Substitutions in a minibinder against a CBS domain-containing protein

The target was a CBS domain-containing protein from Chloroflexota, or possibly one domain of it.

Target sequence: MSLKQELMSERVAHLDLSKFCQVPGGTAVRAALAEMRQSKTNVCLVTEANNLVGILTERDVLTKVATAPENLNVAVDEIMTANPITVTPDISAAEALWLMDDKKFRNLPVVDETGKIMGSMTHQAVISFLAARYPVEVLNRPPRPDQFPRKQEGG

Starting binder sequence: MSDKEISHMLMPKLNKYLQNNGKPLIGMSKEEFRRQMKIFAKEELGGELSDVHIRHMEEWFDVINQ

Structure prediction before any mutation:
């Protein structure tokens, strides 16, 4: 079975979705950055009443905070991407990767049909999944562009 | 283009480079950040960063990693 066929059969729910932190809406940017530093993650999911309302990424922080330090004191709601595109855990890894490439996302929030946050998907989560199962095929044979999407610039 | 504008354009490019290598910028030590800037400059820019650009990028790193 090809790597492409494996990705079409593998569900997002089976990937490592744990590389995120989470803060409530209204959290100061300074506090959200502290959570990201402590968890060593590059994305923070913003919630209200346990529902996803936004995503704060390293890019948002670099473009909106590093050169304007007064923004450390505003709520994350002021600099985050509100109401981000999400996927359910039931779709295939291939479908999720296609969406990330098409929309140029580096982080894709995963929520179930009730809106419960399951995590955040990255291209690295797929690479790590494949390397754990197919180390000779992944580590010794560089992936071709048509086997899974290359990472693109994005929010 | 001023040196500060150049540094501002370089920082998102460095961030993309680090993300492609699975290395969060937030939470990175300053020593590792300096190391990564040198690698980034060689591999992605084909040279070295100027001292002024390094200083700007380190200042912004300090703001987000205080």
């Amino acid at each position: 079975m090809s790597l492409k066929q494996e990705l079409m059969s593998e569900r997002v729910a089976h990937l490592d979705l744990s590389k995120f932190c989470q803060v409530p809406g209204g959290t100061a940017v300074r506090a959200a950055l502290a959570e990201m530093r402590q968890s060593k993650t590059n994305v923070c999911l913003v919630t209200e009443a346990n529902n996803l309302v936004g995503i704060l990424t390293e890019r948002d922080v670099l473009t909106k905070v590093a050169t304007a330090p007064e923004n450390l004191n505003v709520a994350v709601d002021e600099i985050m991407t509100a109401n981000p595109i999400t996927v359910t855990p039931d779709i295939s890894a291939a479908e999720a990767l296609w969406l990330m490439d098409d929309k140029k996302f580096r982080n894709l929030p995963v929520v179930d049909e009730t809106g419960k946050i399951m995590g955040s998907m990255t291209h690295q989560a797929v690479i790590s999944f494949l390397a754990a199962r197919y180390p000779v095929e992944v580590l010794n044979r560089p992936p071709r562009p048509d086997q899974f999407p290359r990472k693109q610039e994005g929010g | 283009m001023s040196d500060k504008e150049i540094s501002h354009m370089l920082m998102p490019k460095l961030n993309k480079y680090l993300q492609n290598n699975g290395k969060p910028l937030i939470g990175m030590s300053k020593e590792e950040f300096r190391r990564q800037m040198k690698i980034f400059a060689k591999e992605e820019l084909g040279g070295e960063l100027s001292d002024v650009h390094i200083r700007h990028m380190e200042e912004w790193f300090d703001v987000i990693n205080q």

All structures and outcomes were computed rather than measured, with each effect judged by comparing predicted interfaces.

Round 1 made the binder substitutions Q19R, L25V and I26R. In helix 1, Q19 had hydrogen-bonded to target E58 and R106. The loop residues L25 and I26 had both hydrogen-bonded through their backbones to target E58, with L25 lying against target L62 and I26 against target L33, M36, R37 and E58. Predicted binding was greatly reduced, and the variant had no reliable placement. Putting a charge in I26's largely nonpolar surroundings was a plausible cause, though not an isolated one.

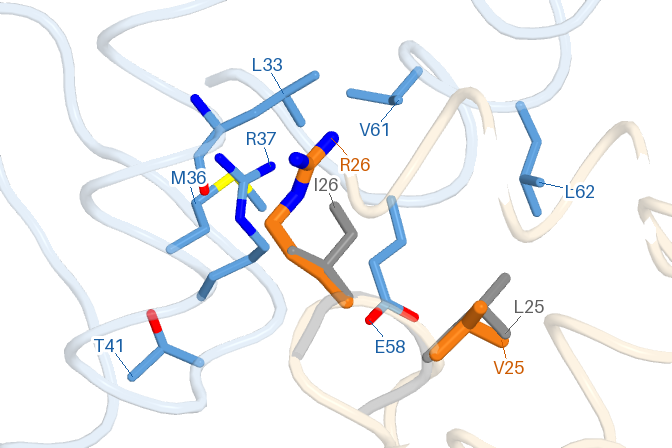
I26R and L25V overlaid on the earlier pose near target L33, M36, E58 and L62, with old side chains gray, new ones orange and target residues blue. Here and below, any dashes link polar atoms that lie close in one sampled model; the text follows the consensus of the predictions, so the two can differ.

Round 2 returned to the starting design with H8R and M11E in helix 1, where H8 had rested on target T67 and M11 on target L62. The variant ranked far lower. Its position on the target was uncertain, perhaps because glutamate is a poor replacement for methionine against a leucine.

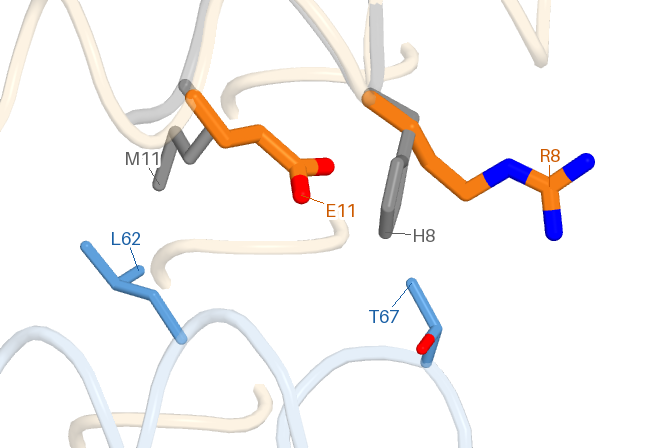
H8R and M11E overlaid on the earlier pose beside target L62 and T67.

In round 3, Q19D replaced the binder glutamine that bonded to target E58 and R106, and I26Y the isoleucine beside target L33 and M36. The predicted effect was strongly negative, and no dependable interface emerged. Aspartate may have repelled target E58, or tyrosine may have been too bulky.

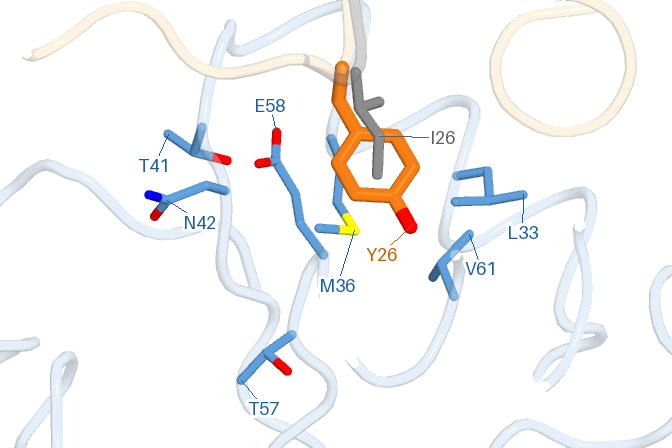
I26Y overlaid on the earlier pose among target L33, M36, E58 and V61.

Round 4 combined H8N, S50A and V63I. Binder H8 had contacted target T67, the loop residue S50 had no consistent partner, and V63 in helix 3 had lain against target A66 and P69. This was a poorer predicted binder. I63 kept the same partners and A50 still had none, while N8 only grazed target T67, suggesting that lost packing at position 8 contributed.

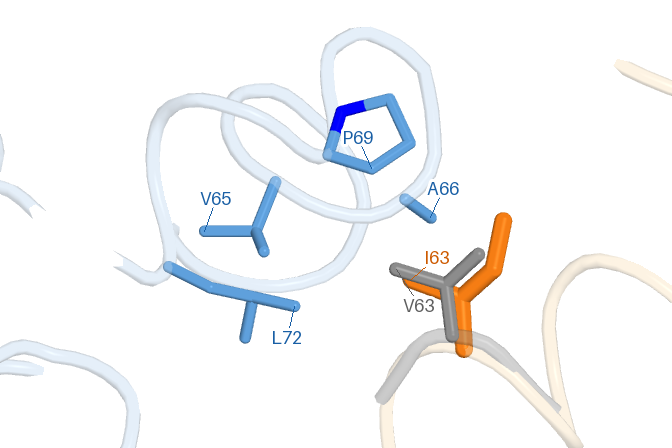
V63I with target V65, A66, P69 and L72.

L25E, I26V and V63I made up round 5. The two binder loop residues had covered target L62 and the patch around M36, while V63 had met target A66 and P69. Predicted binding fell sharply, leaving no trustworthy contacts to examine. A glutamate near target E58 and a smaller side chain at position 26 could each have unsettled the loop.

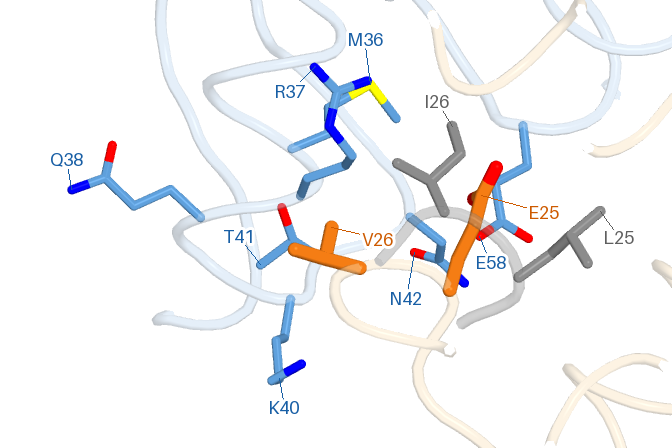
I26V and L25E overlaid on the earlier pose near target M36, R37 and E58.

Round 6 tested I64V alone. This helix 3 isoleucine had packed against target V61 and A66, with its backbone hydrogen-bonded to target R37. The design ranked far below the running best and could not be placed with confidence. Valine is just one carbon smaller, so the site appeared to need a close hydrophobic fit.

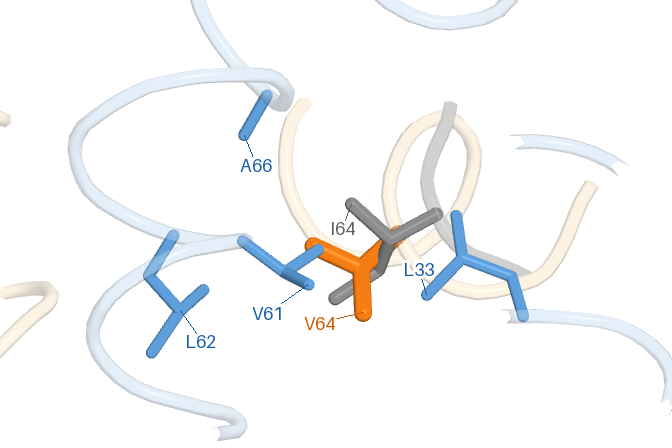
I64V overlaid on the earlier pose beside target L33, V61, L62 and A66.

Round 7 introduced N20W, P24R and I64E. Binder N20 in helix 1 had lacked a steady contact, P24 in the loop had brushed target K40 and E58, and I64 had sat on target V61 and A66. The result was a much poorer predicted binder with no settled orientation. Burying a charge at position 64 was a likely cost, although the other substitutions may have added to it.

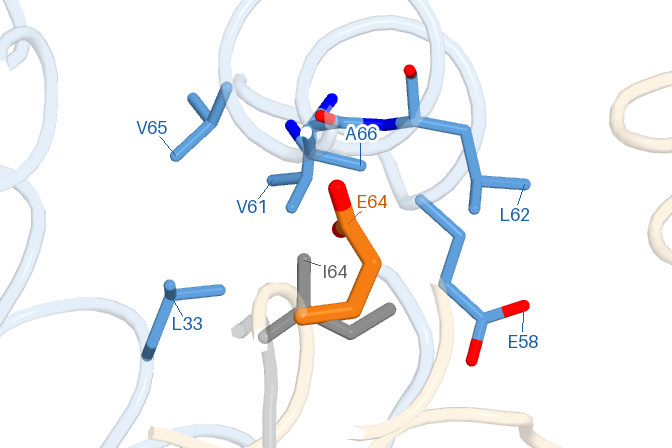
I64E overlaid on the earlier pose near target E58, V61 and A66.

Round 8 paired K16E with I26V. In helix 1, K16 had only skimmed target R106, whereas I26 had nestled among target L33, M36, R37 and E58. Predicted binding was much reduced, and the arrangement of the complex was doubtful. Glutamate would ordinarily suit a nearby arginine, so suspicion fell on the shortened loop side chain, but I26V was never tried alone.

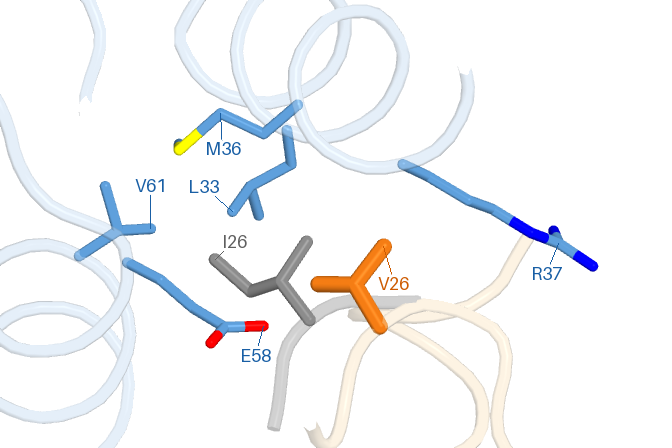
I26V among target L33, M36, R37, E58 and V61.

In round 9 the substitutions were G27P and V63I. The binder's loop glycine had lightly touched target R37, and V63 had contacted target A66 and P69. The predicted effect was large and negative, with no credible binding mode. Proline restricts the backbone and may have distorted the loop, though a contribution from V63I could not be excluded.

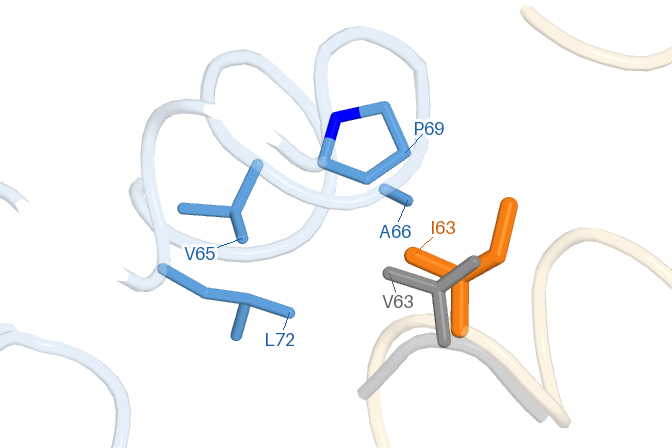
V63I overlaid on the earlier pose beside target A66 and P69.

Round 10 made the single substitution K16R, at the binder lysine that grazed target R106. Predicted binding was essentially unchanged, and the substitution was not kept. R16 packed against target R106 but brought its positive charge close to both that residue and target R59, so packing and repulsion may have cancelled.

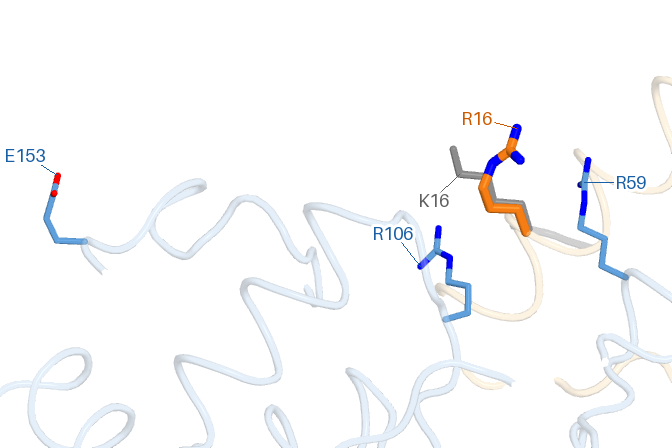
K16R with target R59, R106 and E153.

W60S, in round 11, replaced a helix 3 tryptophan that had lain across target A66 and T67. The variant ranked far lower, and its interface was too uncertain to read. Serine presumably could not cover the surface that the broad ring had buried. The starting design remained the running best.

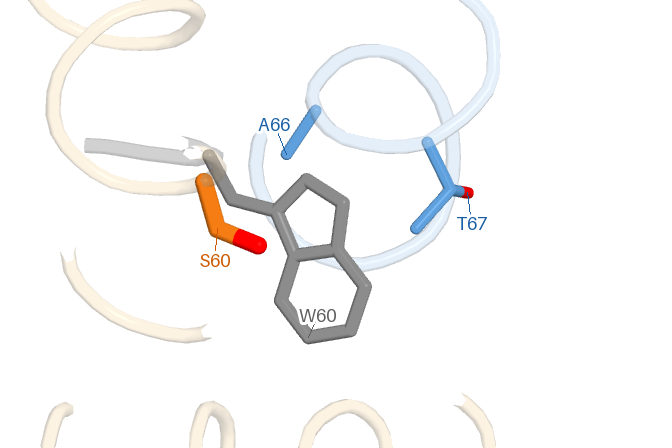
W60S overlaid on the earlier pose beside target A66 and T67.

Round 12 tested P24Q, at the loop proline that had made only glancing contact with target K40 and E58. Predicted binding was improved, and this design became the running best. Q24 hydrogen-bonded to the backbone of target T41 and packed against target T41 and N42. Elsewhere, binder N15 exchanged its hydrogen bond to target E58 for packing. The longer, neutral amide probably helped by reaching a target loop that proline had not engaged.

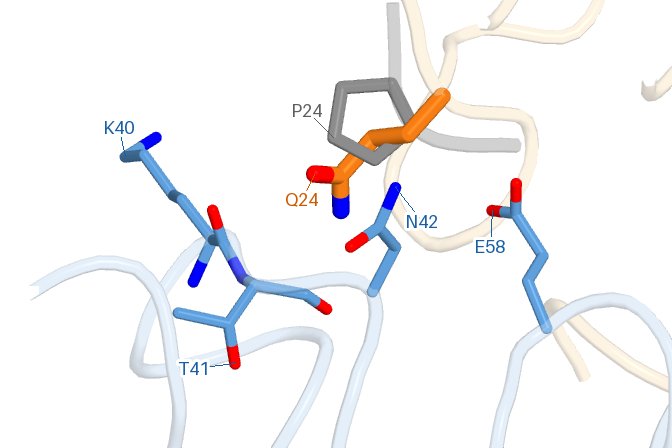
P24Q with target K40, T41, N42 and E58.

Round 13 applied P12F and Q24E to that design. P12 in helix 1 had scarcely reached target R59 and T63, while Q24 had bonded to the backbone of target T41. The predicted effect was strongly negative, and the binder found no convincing placement. Glutamate cannot donate a hydrogen bond as glutamine does and might have repelled target E58, while phenylalanine might have crowded the helix contact.

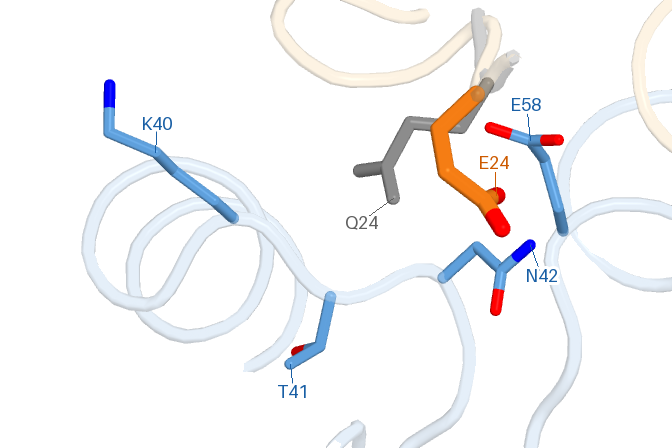
Q24E overlaid on the earlier pose near target T41, N42 and E58.

Round 14 brought together K16E, I64Y and N65S. Binder K16 and the loop residue N65 had lightly touched target R106 and R37, respectively, and I64 had fitted against target V61 and A66. This was a far poorer predicted binder, without a reliable pose. If tyrosine was too large, that would agree with the close fit inferred at position 64, but its effect was not separated from the others.

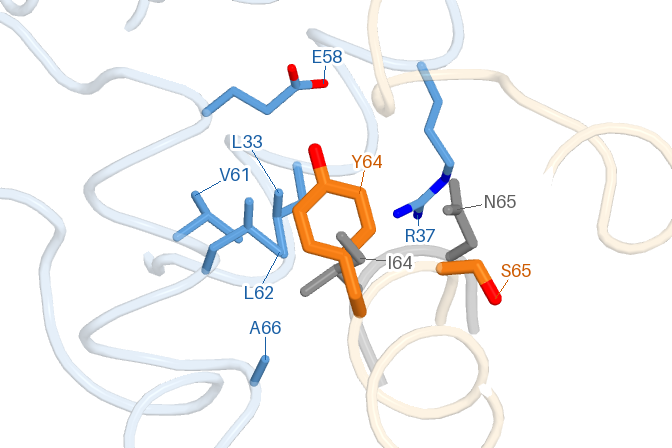
I64Y and N65S overlaid on the earlier pose near target R37, V61 and A66.

Round 15 made N15S and N20P in helix 1. In the running best, N15 had leaned on target E58 and L62, and N20 had by then acquired a hydrogen bond to target R106 and packing against target P145. The variant ranked far higher, and both substitutions were carried forward. S15 hydrogen-bonded to target E58 and R106, while P20 merely brushed target Q124 and I127. Binder H8 and Q24 gained hydrogen bonds to the backbones of target T63 and N42, respectively, and binder M11 gained packing on target L62. The small serine may have let the helix seat more closely, though proline could also have reshaped its end.

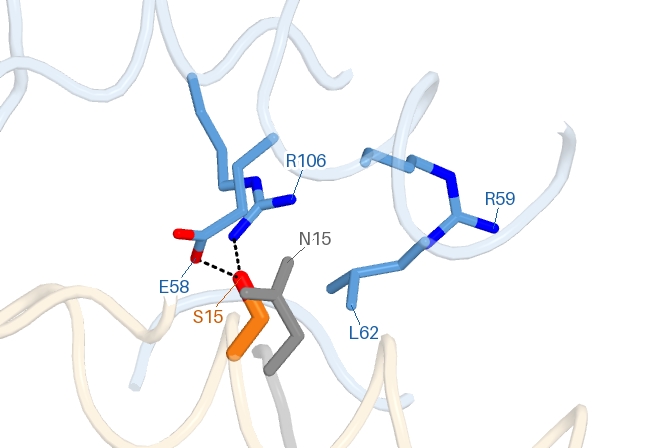
N15S with target E58, R59, L62 and R106.

Round 16 combined H8L, P12L and P20D in helix 1. H8 had contacted target T63 and T67 and bonded to the T63 backbone. P12 had only grazed target R59, L62 and T63, as P20 had target Q124 and I127. Predicted binding was improved, and all three substitutions were kept. L8 retained only the contact with target T67, L12 packed against target R59, L62 and T63, and D20 formed a salt bridge with target R106. Binder Q19 gained a hydrogen bond to target E58, while binder S15 lost its bond to target R106 and binder K16 came near that arginine's like charge. Fuller packing and the new charge pair plausibly outweighed these costs, but no single substitution could be credited.

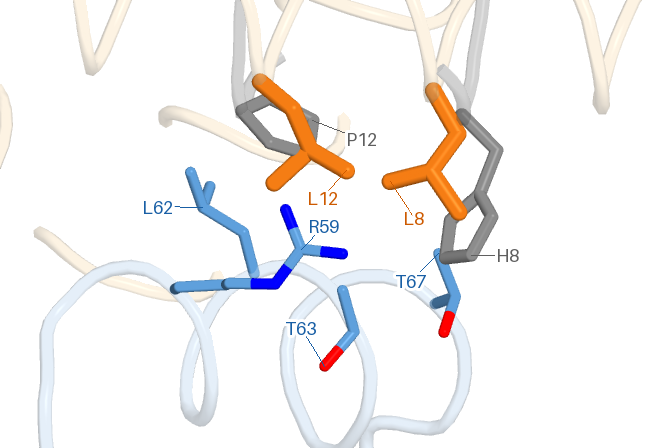
P12L and H8L with target R59, L62, T63 and T67.

The best design overall came from round 16 and carried H8L, P12L, N15S, N20D and P24Q relative to the start. It was a far better predicted binder than the starting design, with a confidently modelled interface.

Final binder sequence: MSDKEISLMLMLKLSKYLQDNGKQLIGMSKEEFRRQMKIFAKEELGGELSDVHIRHMEEWFDVINQ

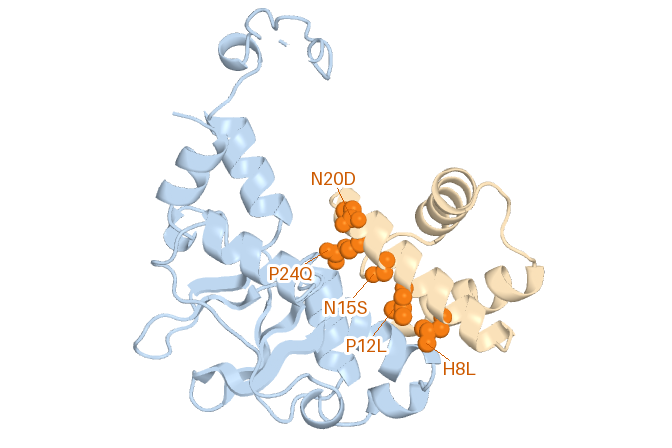
The whole final complex, with the target pale blue, the binder pale orange and side chains that differ from the start as orange spheres.

For this target, the predictions favored closely fitted hydrophobic side chains: binder I26 against target L33, M36 and R37, binder L12, M11 and L25 around target L62, and binder L8, W60, V63 and I64 along target V61, A66, T67 and P69. Around these, they favored matched polar partners. Binder S15, Q19 and the backbone at positions 25 and 26 hydrogen-bonded to target E58, a neutral glutamine at binder position 24 reached the backbone of target T41 and N42, and an aspartate at binder position 20 paired with target R106.

The clearest changes to avoid were smaller side chains at binder positions 60 and 64, each of which greatly reduced predicted binding on its own. With less certainty, because they came in combinations, the predictions also disfavored replacing binder I26, putting proline at position 27, adding aromatic bulk at 12 or 64, and introducing charge at 11, 19, 24, 25 or 64.